User: The target is the DUF1659 domain-containing protein from Fructilactobacillus.

Target sequence: MKKNWLKTTATFTMVGEAHLKGRKVNYANLVDNISDEQLAKFGAILSDLSGEAVQKIVVNNSSVIAE

Starting nanobody, numbered sequentially along the chain: EVQLVESGGGLVQPGGSLTLSCAASGFTFSLFSMAWYRQAPGKKRELVAGILDDGNTMYMDSVKGRFTISRDNAKNSVYLQMNSLRAEDTAVYYCARGSRPSGSSRSVGPSWGQGTLVTVSS

Backbone model:
Amino acid sequence: MKKNWLKTTATFTMVGEAHLKGRKVNYANLVDNISDEQLAKFGAILSDLSGEAVQKIVVNNSSVIAE
Amino acid sequence: EVQLVESGGGLVQPGGSLTLSCAASGFTFSLFSMAWYRQAPGKKRELVAGILDDGNTMYMDSVKGRFTISRDNAKNSVYLQMNSLRAEDTAVYYCARGSRPSGSSRSVGPSWGQGTLVTVSS
């Protein structure tokens, strides 16, 4: 049996005056084993665009175990 | 001075393809994250795709598998290959530079270009 990575996605919770409880935005096609530093850099891009702060990042990894 | 000049926009039929280009100058290109965002009339600006200084990429869900962001540090350029275009992709597309160079805690502020219009219409 062999574990094969399928995909990694991230959900950023952005907070600002218009979204005090946060709004969630989803991004896809991240690399396997993406680092916290790389995720923070993507969060900064989102913050630069909207002026909102990144409250939280949820990373989802999917893999298949097969022969 | 920082300049970001987008090109490649135009009118295209649904299912068609376009390649957007962004020529950058006035900063050390290889140290910065770059991005494409878009804005359609009456809608919020949205980040279409980002590419880090190390080449790692991220895409909004609605464009994954159709759009590819890339960079060429030798040409100080960033690209967006757009395939399988839909009417919903109609927007002005802007090239943007992130606010913080790699290896620095200091922000120099974000920059963006004038935009290039992409119209997807039958």
């Amino acid at each position: 049996m062999k574990k094969n990575w399928l995909k990694t996605t991230a959900t950023f919770t952005m907070v600002g005056e218009a979204h005090l409880k946060g709004r969630k935005v989803n991004y896809a096609n991240l690399v396997d084993n993406i680092s916290d530093e790389q995720l923070a850099k993507f969060g900064a891009i989102l913050s630069d665009l909207s002026g909102e702060a990144v409250q939280k990042i949820v990373v989802n990894n999917s893999s298949v175990i097969a022969e | 001075e920082v300049q970001l000049v987008e090109s490649g926009g135009g009118l295209v039929q649904p299912g068609g393809s376009l390649t957007l280009s962004c020529a950058a100058s006035g900063f050390t290109f290889s140290l910065f994250s770059m991005a494409w965002y878009r804005q359609a009339p009456g809608k919020k600006r949205e980040l279409v795709a980002g590419i880090l200084d190390d080449g790692n990429t991220m895409y909004m869900d609605s464009v994954k598998g159709r759009f590819t962001i890339s960079r060429d540090n030798a040409k100080n350029s960033v690209y967006l290959q757009m395939n399988s275009l839909r009417a919903e992709d109609t927007a002005v597309y802007y090239c943007a530079r992130g606010s913080r160079p790699s290896g620095s805690s200091r922000s120099v502020g974000p920059s963006w270009g004038q935009g290039t219009l992409v119209t997807v219409s039958s």

Advisor: All structures and changes in binding here are predictions, not measurements.

User: What does p.Met58Leu + p.Ser107Tyr do to the binder?

Advisor: It is expected to hurt, so the starting design remains the baseline. In CDR2, Leu58 meets the same target residues as methionine: Phe12, Tyr27, Leu30 and Phe42. Position 107 in CDR3 has no lasting contact either way, so the contacts don't explain the setback.

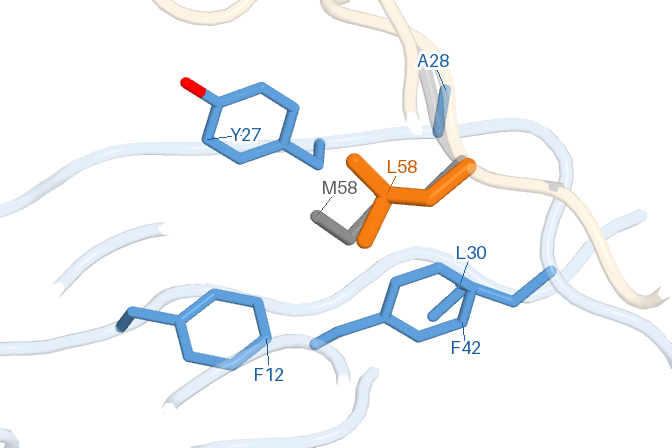
Binder swap p.Met58Leu, old side chain gray and new orange, with target Phe12, Tyr27, Leu30 and Phe42 in blue. Dashes in these pictures mark polar contacts in a single prediction; the description keeps to bonds found in a majority of the models.

User: How about p.Leu52Phe + p.Asp54Asn?

Advisor: This candidate is expected to hurt badly. In the baseline's CDR2, Leu52 rests against target Gln38, Lys41 and Phe42, while Asp54 hydrogen-bonds to that same Gln38. Phenylalanine may be too bulky beside this helix, but the new complex cannot be modelled reliably.

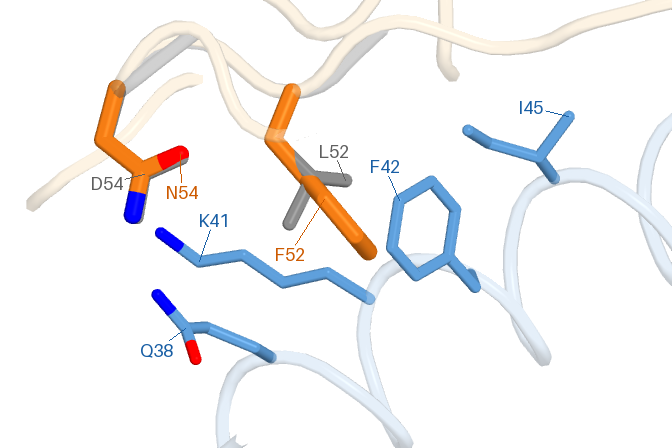
Swaps p.Leu52Phe + p.Asp54Asn overlaid on the baseline pose, with target Gln38, Lys41, Phe42 and Ile45.

User: And p.Leu52Gly + p.Pro110Gly?

Advisor: They are expected to hurt greatly. Gly52 gives up leucine's packing and only grazes target Ile45, while CDR3 position 110 lets go of target Asp48. Binder Asp54 also loses its hydrogen bond. Glycine offers no side chain and adds flexibility, which could loosen either loop.

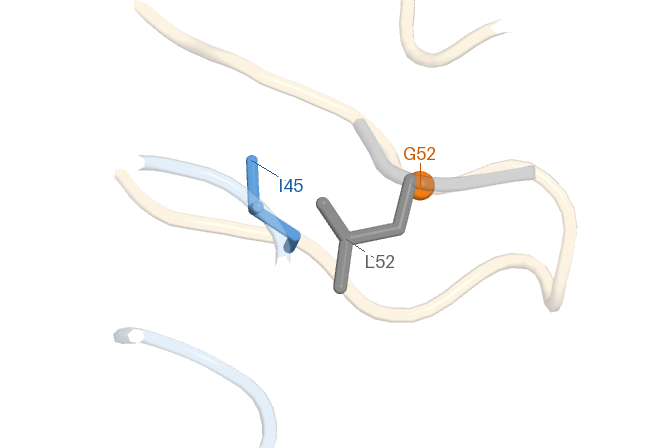
Swap p.Leu52Gly near target Ile45, with the old binder overlaid on the new pose.

User: What happens with p.Gly50Glu + p.Ser99Asp?

Advisor: The pair is expected to hurt severely. Binder Gly50 brushes target Phe42, and Ser99 in CDR3 hydrogen-bonds to target Asp48. The candidate's placement is uncertain, but it may put one negative charge against a hydrophobic surface and another beside an acid.

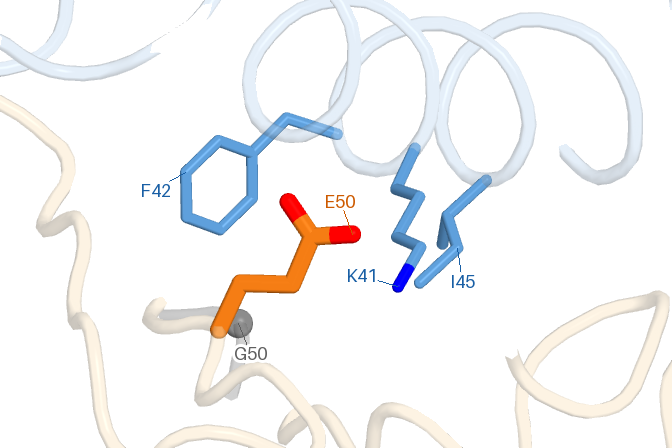
Swap p.Gly50Glu with target Lys41, Phe42 and Ile45.

User: What about p.Asp54Tyr + p.Gly98Arg?

Advisor: That is expected to hurt a great deal. It replaces the aspartate bonded to target Gln38 and a CDR3 glycine skimming target Asp48. Both newcomers are much larger, so crowding is plausible, though there is no trustworthy structure to confirm it.

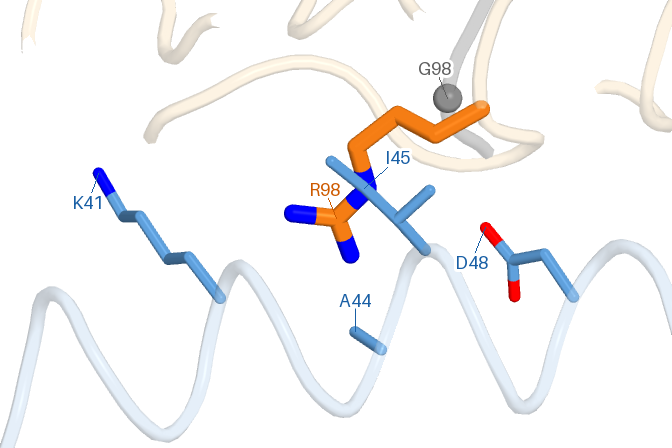
Swap p.Gly98Arg with target Lys41, Ala44, Ile45 and Asp48.

User: How does p.Asn56Val + p.Met58Asp fare?

Advisor: It is expected to hurt sharply. Binder Asn56 in CDR2 lightly touches target Val31, Gln38 and Phe42, while binder Met58 lies in a largely aromatic patch. The new contacts are unresolved, but burying a charged aspartate in that patch would probably be costly.

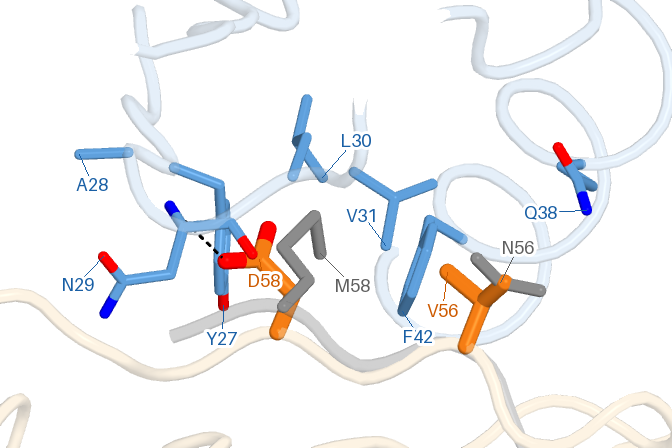
Swaps p.Asn56Val + p.Met58Asp with target Tyr27, Leu30, Val31, Gln38 and Phe42.

User: And p.Gly50Asp + p.Asp53Asn?

Advisor: These swaps are expected to hurt heavily. Neutral asparagine cannot preserve binder Asp53's salt bridge to target Lys41, and position 50 again brings an acid toward target Phe42. With no dependable model of the complex, either could be responsible.

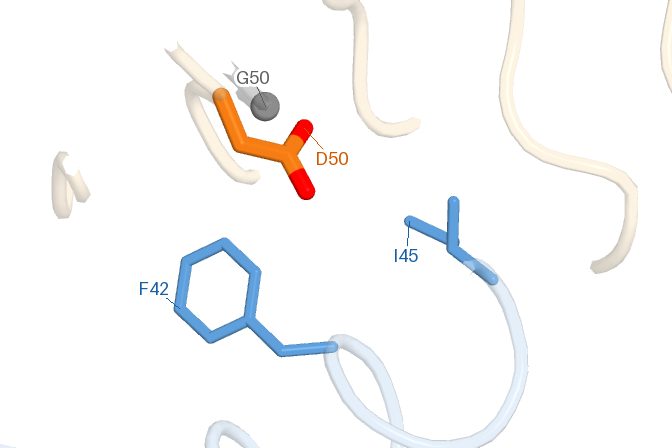
Swap p.Gly50Asp with target Phe42 and Ile45.

User: What comes of p.Asp53Ser + p.Met58Ile?

Advisor: Together they are expected to hurt badly. Serine removes the charge paired with target Lys41, and isoleucine, branched near the backbone, may fit the patch around target Phe12 less well than flexible methionine. No convincing bound arrangement emerges to check this.

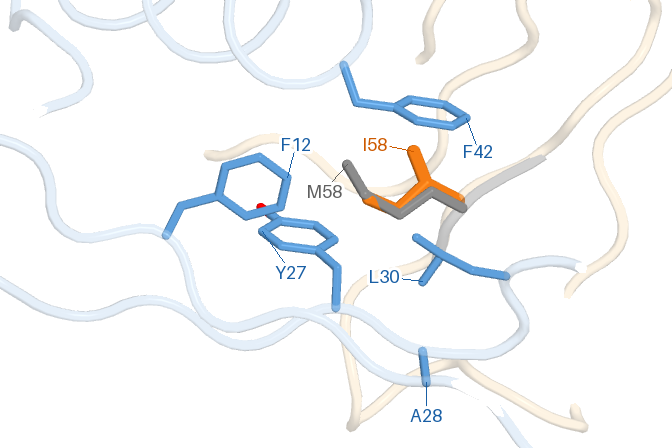
Swap p.Met58Ile overlaid on the baseline pose, with target Phe12, Tyr27, Leu30 and Phe42.

User: How about p.Met58Phe + p.Arg106Ser?

Advisor: This is expected to hurt greatly. Phe58 keeps target Phe42 and reaches Ile45, but abandons Phe12, Tyr27 and Leu30. Binder framework residue Leu47 also loses its backbone hydrogen bond and packing with target Tyr27. CDR3 position 106 has no stable contact before or after, suggesting that the rigid ring disturbs the fit.

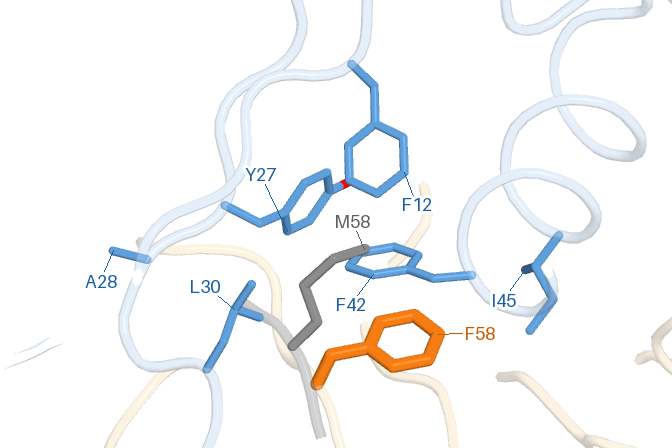
Swap p.Met58Phe with target Phe12, Tyr27, Leu30, Phe42 and Ile45.

User: What does p.Leu52Met + p.Met58Val do?

Advisor: It is expected to hurt severely. Both original side chains lean on target Phe42, and the candidate cannot be placed with confidence. Since both replacements are hydrophobic too, shape and reach probably matter.

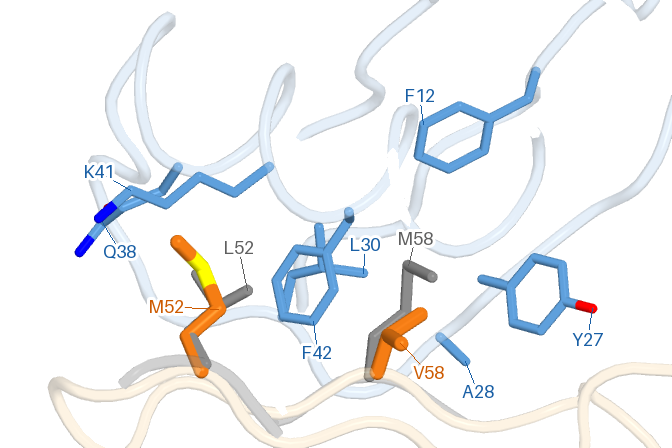
Swaps p.Leu52Met + p.Met58Val overlaid on the baseline pose, with target Phe12, Tyr27, Leu30, Gln38, Lys41 and Phe42.

User: And p.Ser33Asp + p.Tyr59Arg?

Advisor: This candidate is expected to help, and it becomes the baseline. In CDR1, Asp33 retains serine's contact with target Ile45 and adds a salt bridge to target Lys41. In CDR2, Arg59 keeps tyrosine's backbone bond to target Ala28 and packing against Asn29, and adds a hydrogen bond to the latter. Binder Asp61 also gains a backbone bond to target Asn26. Either swap could supply the benefit.

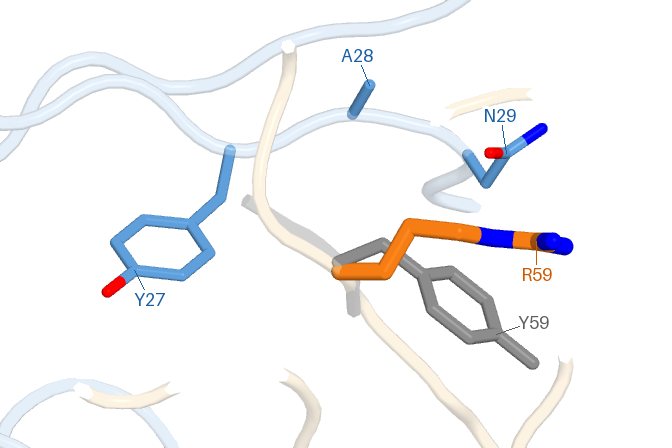
Swap p.Tyr59Arg with target Tyr27, Ala28 and Asn29.

User: From that baseline, what about p.Asp33Trp + p.Asn56Leu?

Advisor: They are expected to hurt a great deal. Trp33 lies against target Ala44 and Ile45, and Leu56 turns a light touch into packing with target Val31, Ile34 and Gln38. However, position 33's salt bridge disappears, as do the new hydrogen bonds to target Asn29 and Asn26. The added hydrophobic contact apparently cannot compensate.

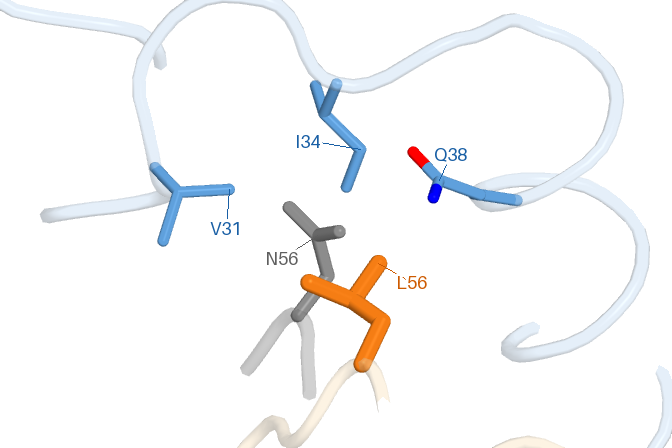
Swap p.Asn56Leu with target Val31, Ile34 and Gln38.

User: How does p.Asp53Leu + p.Pro110Asp fare?

Advisor: It is expected to hurt heavily. Leu53 loses the salt bridge to target Lys41, and binder Asp33 loses its own as well. Asp110 gives up proline's contact with target Asp48, possibly through charge repulsion, and binder Ser99's backbone bond to that residue also goes.

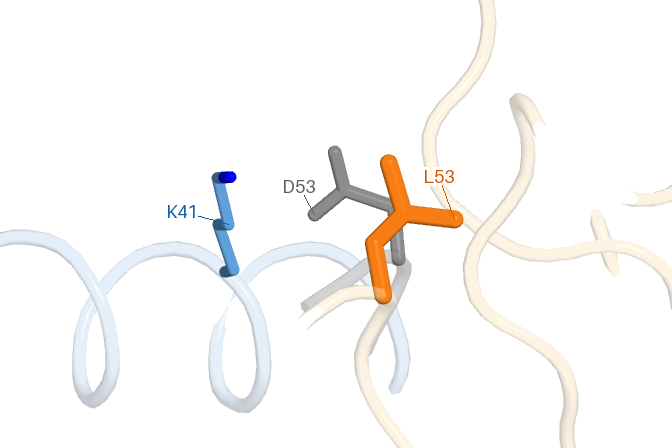
Swap p.Asp53Leu with target Lys41.

User: What happens with p.Met34Glu + p.Arg59Met?

Advisor: The expected effect is neutral, so the baseline stands. CDR1 position 34 only grazes target Ile45 either way. Met59 keeps the backbone bond to target Ala28 and the packing against Asn29. The hydrogen bonds to target Asn29 and Asn26 vanish, which suggests neither is essential.

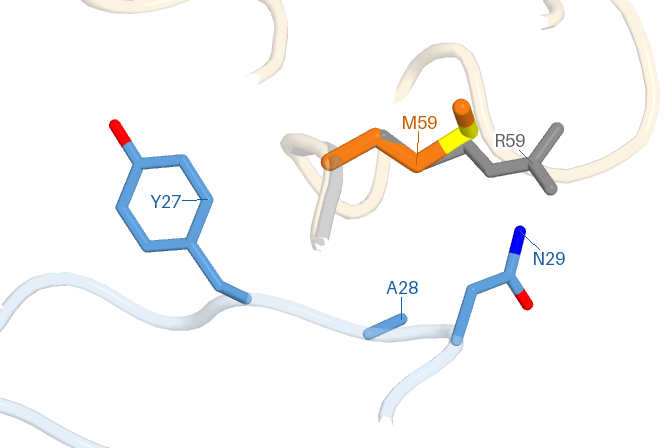
Swap p.Arg59Met with target Tyr27, Ala28 and Asn29.

User: And p.Asn56Ile + p.Arg59Gln?

Advisor: These are expected to help, and both join Asp33 in the new baseline. Ile56 settles against target Val31 and Phe42, which asparagine only brushes. Gln59 preserves arginine's contacts, while binder Asp33 loses its packing with target Ile45. Better hydrophobic coverage at 56 is a plausible cause, though neither swap is tested alone.

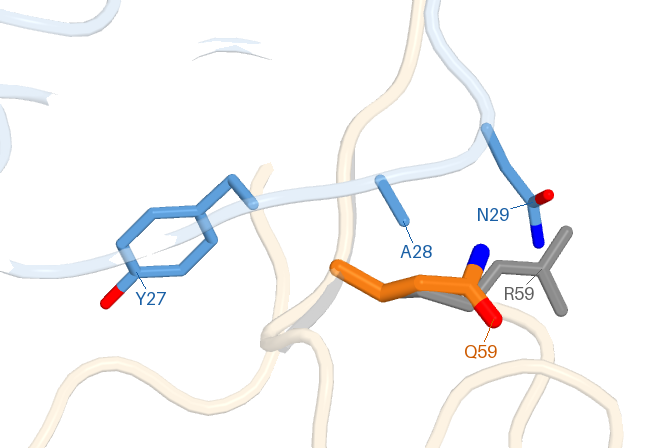
Swap p.Arg59Gln with target Tyr27, Ala28 and Asn29.

User: What about p.Met58Leu + p.Gln59Tyr?

Advisor: That combination is expected to hurt. Leu58 touches the same target residues as methionine, while Tyr59 keeps the backbone bond but drops the hydrogen bond to target Asn29. That bond appears dispensable with methionine at 59, so a subtler misfit of leucine or tyrosine may matter more.

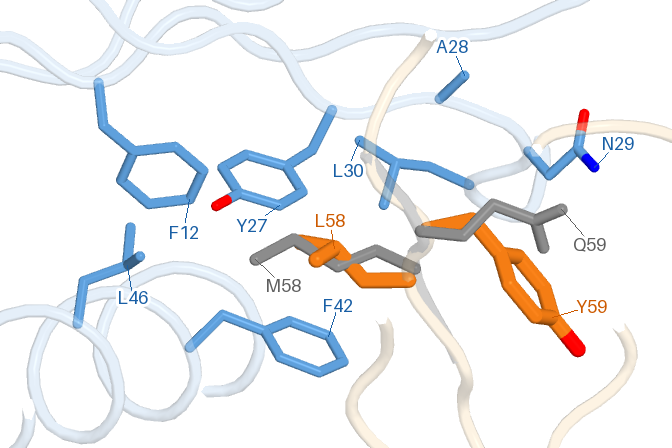
Swaps p.Met58Leu + p.Gln59Tyr with target Phe12, Tyr27, Ala28, Asn29, Leu30 and Phe42.

User: How about p.Ile56Asn + p.Met58Leu?

Advisor: This candidate is expected to hurt badly. Asn56 returns to merely skimming the target, and Leu58 here misses target Phe12. The hydrogen bonds from binder Gln59 and Asp61 to target Asn29 and Asn26 also disappear. Reduced packing at neighboring positions may unsettle this whole stretch.

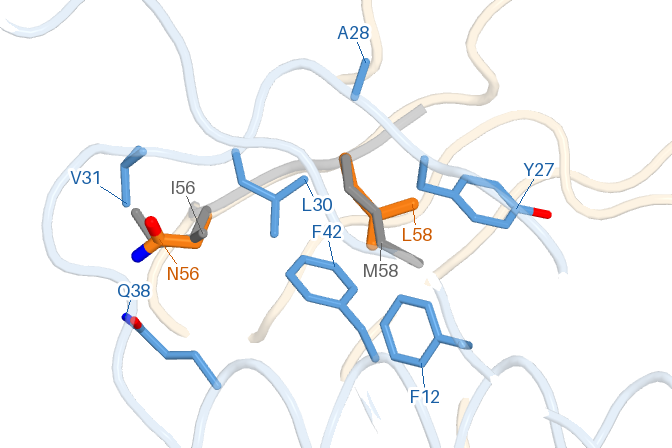
Swaps p.Ile56Asn + p.Met58Leu with target Phe12, Tyr27, Leu30, Val31, Gln38 and Phe42.

User: Which design comes out best overall?

Advisor: The one carrying p.Ser33Asp + p.Asn56Ile + p.Tyr59Gln. It is predicted to bind better than the start, with moderate confidence in the modelled interface.

Final sequence: EVQLVESGGGLVQPGGSLTLSCAASGFTFSLFDMAWYRQAPGKKRELVAGILDDGITMQMDSVKGRFTISRDNAKNSVYLQMNSLRAEDTAVYYCARGSRPSGSSRSVGPSWGQGTLVTVSS

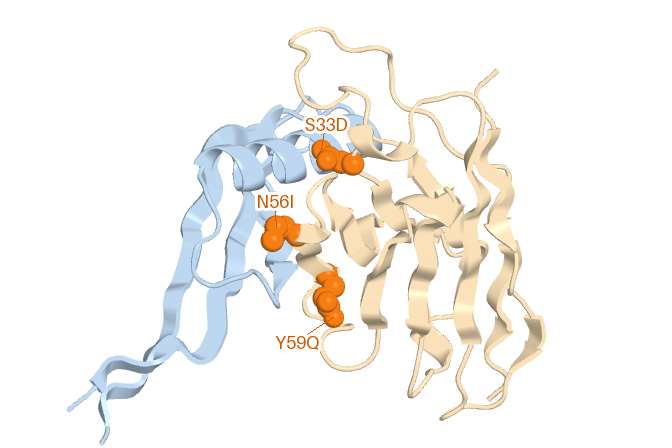
The whole final complex, target pale blue and binder pale orange, with side chains that differ from the start as orange spheres.

User: What does this target want from a binder?

Advisor: The predictions favor a closely fitted hydrophobic center with polar contacts around it, although paired swaps leave each position's share uncertain. The center uses flexible binder Met58 against target Phe12, Tyr27, Leu30 and Phe42, flanked by the binder's aliphatic Leu52 and Ile56. In the framework, Leu47 covers target Tyr27, Ile45 and Leu46, while binder Tyr37 and Arg45 meet target Leu49.

Around this, they favor acids at binder 33 and 53 for target Lys41, binder Asp54 for target Gln38, and binder Ser99 and Pro110 for target Asp48. Binder position 59 bonds to target Ala28 through its backbone and seems to accept glutamine, arginine or methionine.

They argue against replacing binder Met58 or Leu52, even with similar hydrophobic residues, removing the acids facing target Lys41, adding bulk at binder 54 and 98 together, or putting acids at binder 50, 99 or 110.